# Editing a minibinder against a bacterial glyoxalase-family protein

The target is a glyoxalase/bleomycin resistance protein/dioxygenase from Pseudomonadota, possibly one domain of it. Its site spans strands and loops where aromatic side chains lie among acidic ones. The binder has 64 residues and two helices.

Target sequence: MNIDYIEFVASDFSSVMAFYGSVFGWEFEEWGEEYLAFSNAGLEGGFRKSKDKPVRGGTLVILLAKDMEALEATEKSVLEAGGTVTEHHEFPGGKRFHFLDPVGNELAVWTKRPIEE

Starting binder sequence: NPSSLSSSEVAELYRRLRHYIKQYFALRRELRDNPNLSPEERERIEQEMEEIKRIIQEILKQLQ

Here is the predicted structure of the unmutated complex.
Amino acid sequence: MNIDYIEFVASDFSSVMAFYGSVFGWEFEEWGEEYLAFSNAGLEGGFRKSKDKPVRGGTLVILLAKDMEALEATEKSVLEAGGTVTEHHEFPGGKRFHFLDPVGNELAVWTKRPIEE
Amino acid sequence: NPSSLSSSEVAELYRRLRHYIKQYFALRRELRDNPNLSPEERERIEQEMEEIKRIIQEILKQLQ
Repeated sequence: MNIDYIEFVASDFSSVMAFYGSVFGWEFEEWGEEYLAFSNAGLEGGFRKSKDKPVRGGTLVILLAKDMEALEATEKSVLEAGGTVTEHHEFPGGKRFHFLDPVGNELAVWTKRPIEE
Repeated sequence: NPSSLSSSEVAELYRRLRHYIKQYFALRRELRDNPNLSPEERERIEQEMEEIKRIIQEILKQLQ
């Protein structure tokens, strides 16, 4: 049994489409005003329309950057697209940063530390 | 039937919704990834996508 689908909430679909489309290349289909579906994210998912602020500190979706250069470029893209970078972590296995998307969902991006020769 | 759905009925509607959304995206990828489809093959896929779209819209109507 695998994770099959991921669902977020969003107060505004236009801003999340612009953000995730430009930063991560996610693709979208709007299903009326109440549901936004996405693909091209490694897993299909959606956003339900909600005025409630997204919950932070529970489940964290962590995206993979190819390498350190891509991690740094992605952080810049998050900021340029209107996200907020909140935390940076470095650990023996690699590095990651956390961000808020334009509607307050928290995610992270990480990459693996290269093996030293 | 507005507001009378049980929690199990709502859960089943969301399960169906996710199922059909995934099928819709799979067909959209098939059209994109296969530029050499015949006109007949392309039309068949597009008709299936339109039927799935109607099903998704009906599910969403029931969830309102």

Nothing is measured in a laboratory: the structures are modelled, and each effect is judged by computation.

At the start, the binder's first helix lies across target Y5, W31, Y35 and A37 to S39, and forms salt bridges with target D4, E27, E29 and E44. Its second helix touches target W31. Each round edits the binder and compares it with the reference, the best design so far.

## Round 1

I21→T gives a far better predicted binder and becomes the reference. In the first helix, I21 packs against target W31, Y35 and A37, whereas the smaller threonine forms a hydrogen bond with W31. Binder Y24 and R29 also gain hydrogen bonds, to target E29 and S39 respectively. A compact polar side chain may let the helix settle more closely.

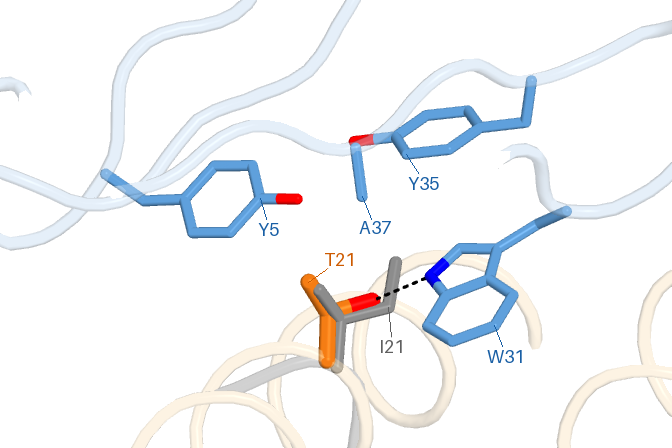
I21→T beside target Y5, W31, Y35 and A37, with the old side chain gray, the new one orange and target residues blue. Only one of the repeated predictions is pictured each time, with dashes for its possible hydrogen bonds; some don't hold up in repeat predictions, and the text doesn't count them.

## Round 2

With R18→V, the design is an equally good predicted binder, and the reference stands. Both side chains rest on target Y5, which suggests that this contact needs neither arginine's length nor its charge. Elsewhere, binder L60 reaches target Y35, and binder F25 loses touch with target E44.

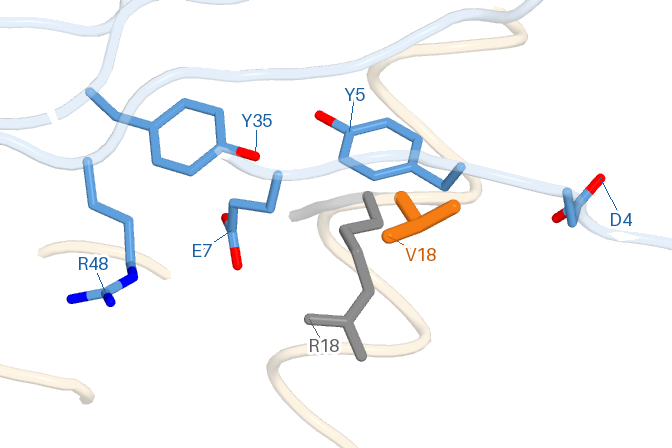
R18→V near target D4, Y5, E7, Y35 and R48.

## Round 3

Y24→F makes neither a better nor a poorer predicted binder and is not kept. Removing the hydroxyl costs the hydrogen bond to target E29, but the ring still lies against target E29 and W31. That bond therefore appears dispensable.

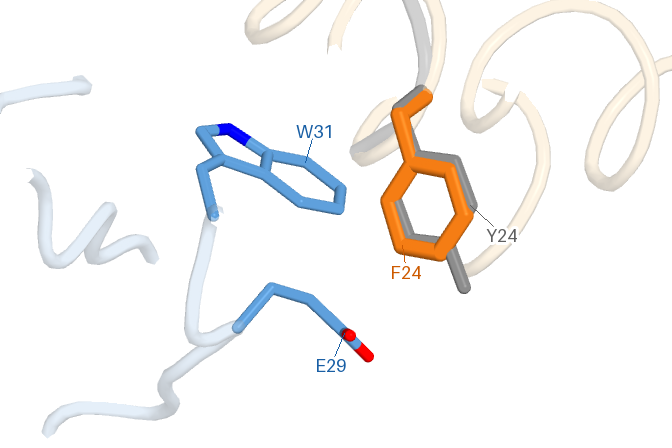
Y24→F beside target E29 and W31.

## Round 4

R18→V + Y24→F + Q62→A yields a comparable predicted binder, leaving the reference in place. V18 still meets target Y5 and F24 still meets target E29 and W31, while position 62 in the second helix has no lasting target contact. Binder K22 and F25 lose packing against target D4 and E44 respectively, at no evident net cost.

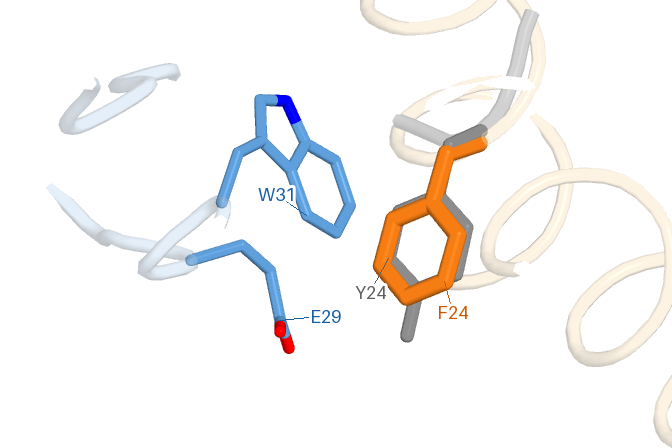
Y24→F with target E29 and W31.

## Round 5

K22→R + F25→L + R28→S produces a far poorer predicted binder and is dropped. The model cannot place it reliably. In the reference, binder K22 pairs with target D4, F25 covers the strands around target A37 to S39, and R28 pairs with target E27 and E29. Losing both a broad ring and a positive charge could explain the result, but the edits cannot be separated.

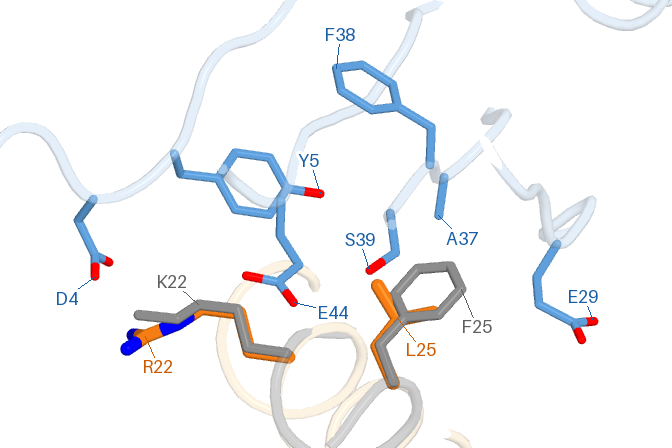
F25→L and K22→R overlaid on the earlier pose, near target D4, Y5, E29, A37, F38, S39 and E44.

## Round 6

R54→A + I56→Q + L60→V, all in the second helix, gives a better predicted binder and is carried forward. Position 54 makes no stable target contact, and Q56 rests on target W31 as isoleucine did. The shorter V60 meets target E34 and Y35, where leucine met W31.

Binder K53 gains a salt bridge to target E29, Q57 reaches target W31, and Q64 reaches target E34, while binder K22 and F25 lose some packing. The second helix seems to engage more fully, though no single edit can be credited.

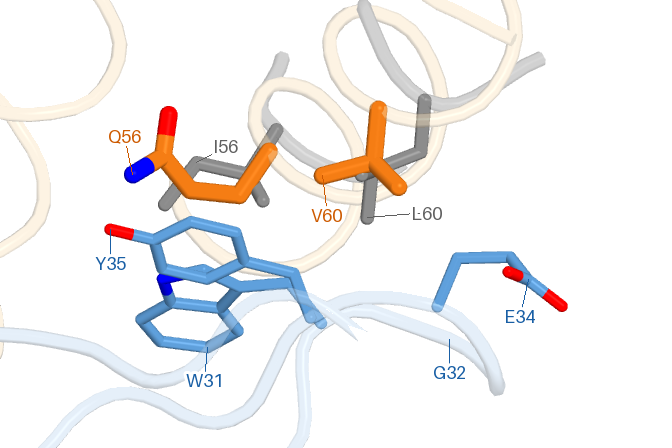
L60→V and I56→Q beside target W31, G32, E34 and Y35.

## Round 7

The variant R18→E + F25→K + R28→M is a far poorer predicted binder and is discarded. Its position on the target is uncertain. The edits put an acid near an already acidic site, replace the ring covering target A37 to S39 with a flexible charged chain, and remove the arginine that bonds to target E29 and the F28 backbone. Any of these could contribute.

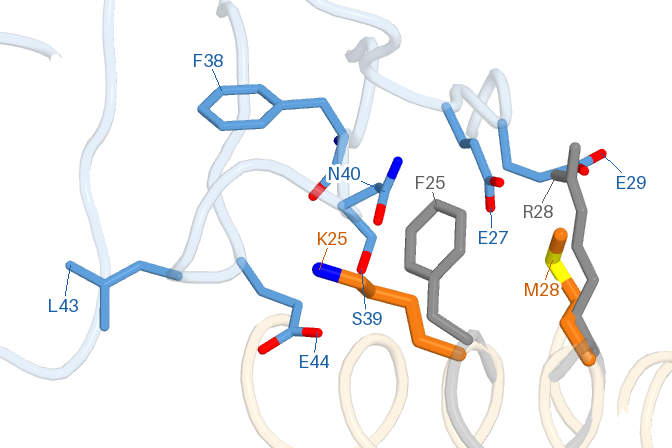
F25→K and R28→M overlaid on the earlier pose, near target E27, E29, F38, S39, N40, L43 and E44.

## Round 8

L17→F results in a poorer predicted binder, so leucine stays. L17 packs against target Y35, and the larger ring reaches target W31 as well. Binder R18 and Q57 gain contacts, but binder T21 loses its hydrogen bond to target W31, and R29 loses its links to target S39 and E44. The added bulk may shift the first helix away from these polar partners.

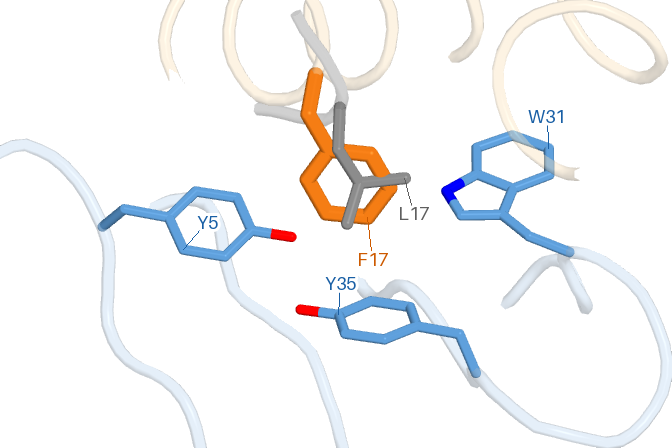
L17→F among target Y5, W31 and Y35.

## Round 9

After Y24→N, the design is a far poorer predicted binder, and the edit is rejected. No dependable bound structure emerges. Tyrosine packs against target E29 and W31 and hydrogen-bonds to E29. Because phenylalanine is tolerated here and the small, polar asparagine is not, the ring's broad surface is probably what matters.

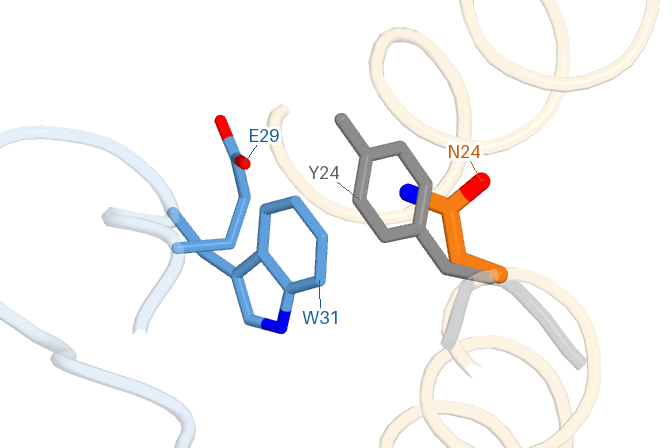
Y24→N overlaid on the earlier pose, beside target E29 and W31.

## Round 10

V60→A makes a poorer predicted binder and is set aside. Valine packs against target E34 and Y35, while alanine touches only target W31. Binder Y14 and L17 gain contacts, but binder Q57 loses its contact with target W31. A lone methyl group seems too small to support this end of the second helix.

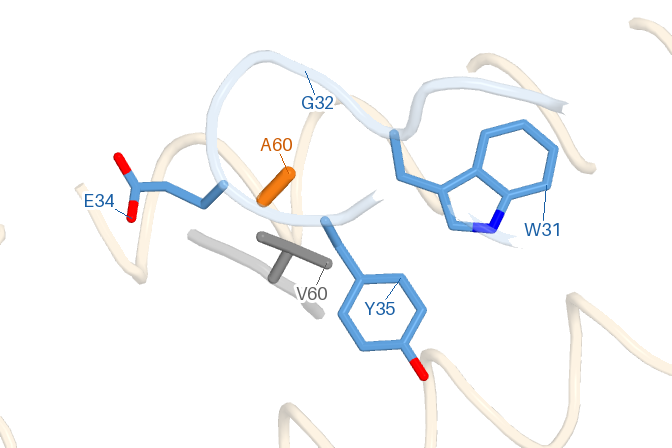
V60→A beside target W31, G32, E34 and Y35.

## Round 11

R18→V + Y24→F + Q57→I is a better predicted binder and becomes the reference. V18 keeps the contact with target Y5, and F24 keeps its packing while giving up the hydrogen bond to target E29. I57 replaces a polar amide with a hydrophobic surface against target W31, and binder K22 gains a salt bridge to target E44.

The first two edits were neutral earlier, making isoleucine against the tryptophan ring a plausible source of the gain. However, that was on a different reference, and Q57→I is not tested alone.

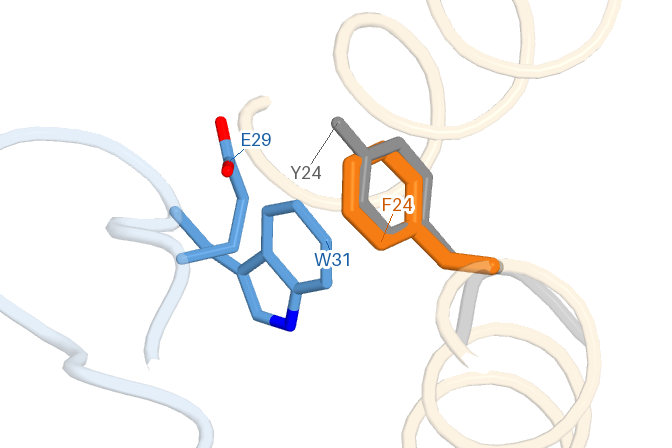
Y24→F next to target E29 and W31.

## Round 12

S3→A leaves an equivalent predicted binder, and the reference is unchanged. Position 3 lies in the binder's N-terminal loop, where neither side chain holds a contact with the target.

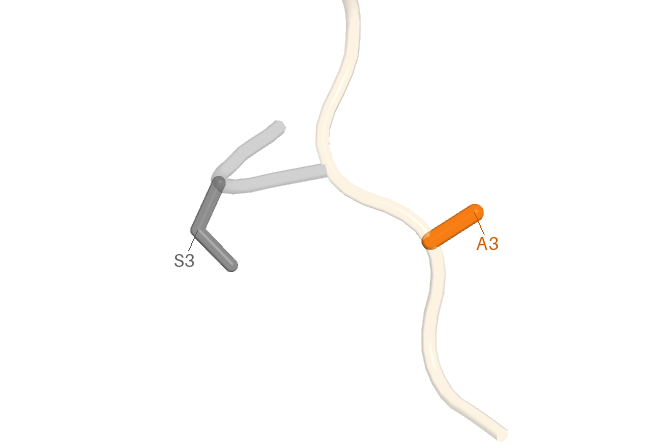
S3→A with the old binder overlaid on the new pose and no target residue close enough to draw.

## Round 13

Q56→H gives a far poorer predicted binder and is not adopted. Glutamine rests on target W31, and histidine touches both W31 and Y35. Binder L17 newly meets target Y5, but binder T21 loses its hydrogen bond to target W31, and F25 loses contact with target E27. As in round 8, a new ring near the target's aromatic pair may unsettle the first helix.

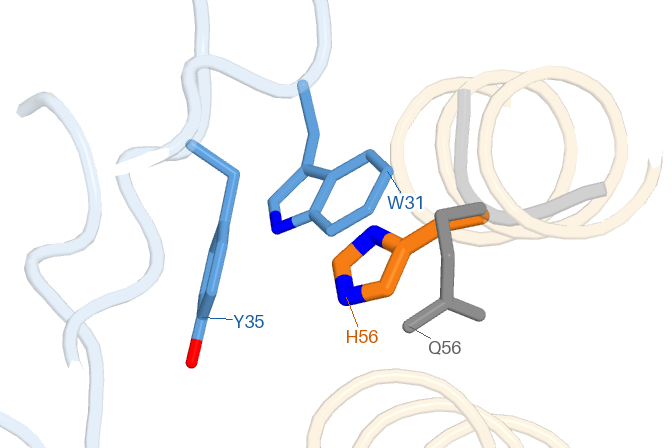
Q56→H beside target W31 and Y35.

## Round 14

S7→P + N36→G + E40→S amounts to a similar predicted binder and is not retained. The edits fall in the binder's first helix, connecting loop and second helix respectively. None of these positions engages the target before or after, which fits the outcome.

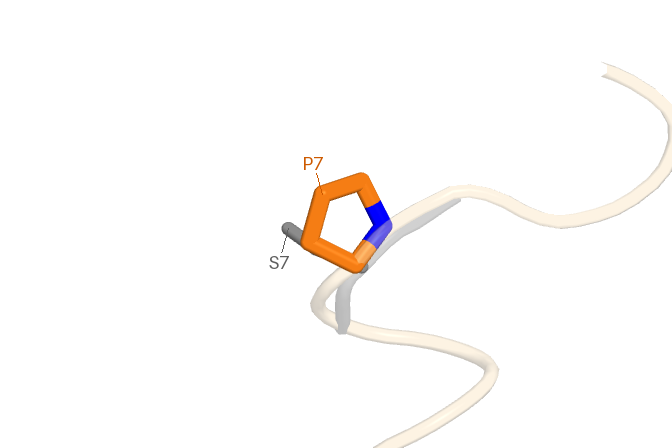
S7→P, with no target residue close enough to draw.

## Round 15

With T21→S + K22→R + N34→D, the design is a poorer predicted binder, so the reference holds. Binder T21 packs against target Y5 and E44 and hydrogen-bonds to W31, whereas serine only grazes target W31 and A37. R22 preserves lysine's bonds to target D4 but loses the salt bridge to E44. Binder position 34 stays out of the interface. Either threonine's missing methyl group or the lost charge pair could be responsible.

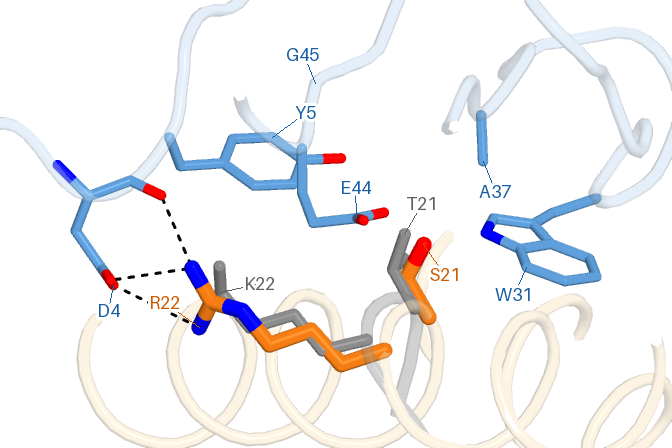
K22→R and T21→S among target D4, Y5, W31, A37, E44 and G45.

## Round 16

E40→S alone is about as good a predicted binder as the reference, which stays. This second-helix position has no persistent target contact with either side chain, so its charge appears to matter little.

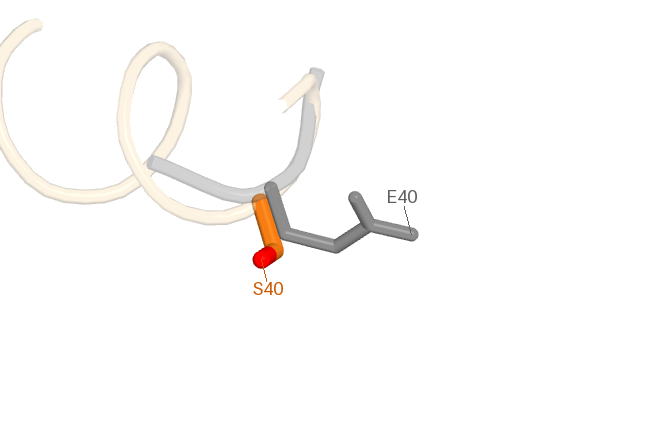
E40→S, with no target residue near enough to show.

## Round 17

S4→N + Q56→N + V60→I gives a comparable predicted binder and is not carried forward. Binder position 4 remains out of contact, and N56 rests on target W31 as glutamine does. I60 meets only target Y35, where valine also meets W31 and E34, and binder F25 loses contact with target E27. These modest changes in size appear tolerable together.

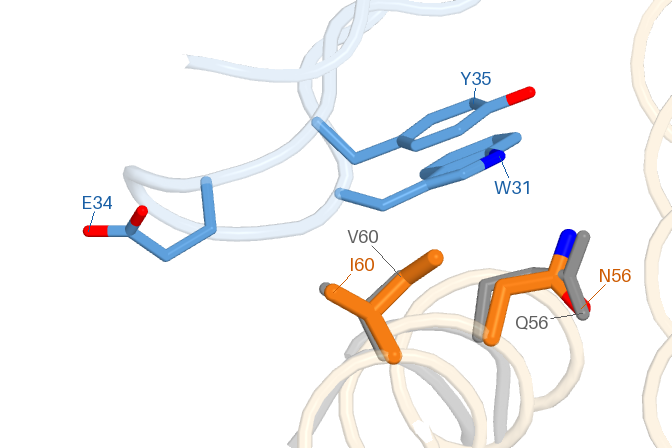
V60→I and Q56→N beside target W31, E34 and Y35.

## Round 18

K22→W + K53→H + I57→L yields a far poorer predicted binder and is dropped. The model finds no convincing placement. The edits remove the lysine that pairs with target D4 and E44 and the one that pairs with target E29, and they reshape a contact with target W31. Lost charge pairing is a reasonable explanation, although tryptophan's bulk or the leucine may also count.

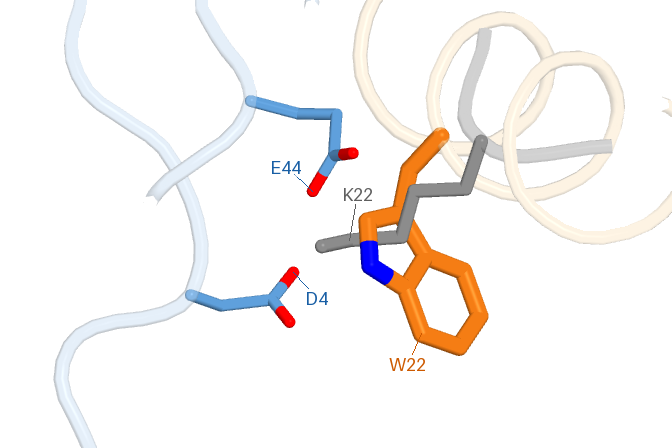
K22→W near target D4 and E44.

## Round 19

T21→V + F25→A + V60→E makes a far poorer predicted binder and is not kept. How it would sit is unresolved. V21 lacks the hydroxyl that bonds to target W31, A25 lacks the ring that covers the target's strands, and E60 would bring a negative charge near target E34. Each is a possible cause.

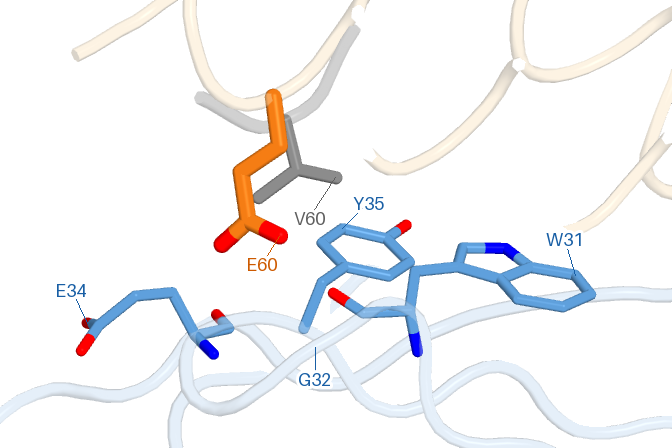
V60→E overlaid on the earlier pose, near target W31, G32, E34 and Y35.

## What the predictions favor

The best design comes from round 11 and carries R18→V + I21→T + Y24→F + R54→A + I56→Q + Q57→I + L60→V. It is a far better predicted binder than the start, with a confidently modelled interface.

Final binder sequence: NPSSLSSSEVAELYRRLVHYTKQFFALRRELRDNPNLSPEERERIEQEMEEIKAIQIEIVKQLQ

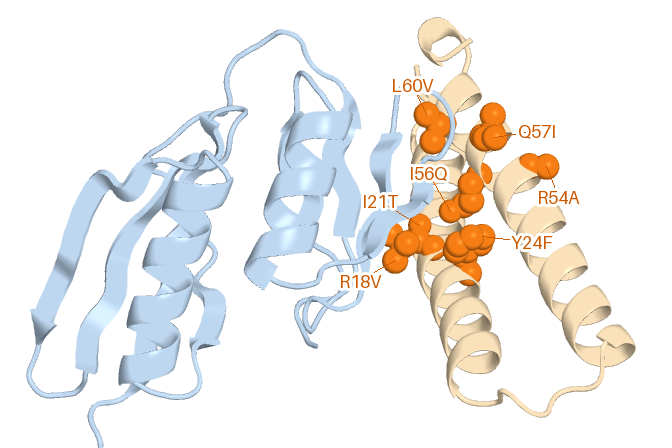
The final complex, with the target pale blue, the binder pale orange and side chains that differ from the start as orange spheres.

The predictions favor a close fit around target W31 and Y35. On the binder, this means threonine at 21 to hydrogen-bond with W31, an aromatic ring at 24, leucine at 17, an amide such as glutamine at 56, and a branched hydrophobic residue at 60. Isoleucine at 57 probably helps. Binder F25 covers the neighbouring strands, and every variant lacking it fares far worse, though always with other edits present.

Around this core, the models favor positive side chains facing the target's acids. Binder K22 pairs with target D4 and E44, R28 and K53 with target E29, R29 with target E44, and R32 with target E27. These roles rest on modelled contacts and combined edits, since none is changed alone.

The changes to avoid are phenylalanine at binder position 17, histidine at 56, loss of the ring at 24, and alanine at 60. The first two add contacts yet weaken predicted binding, and both cost the hydrogen bond between binder T21 and target W31.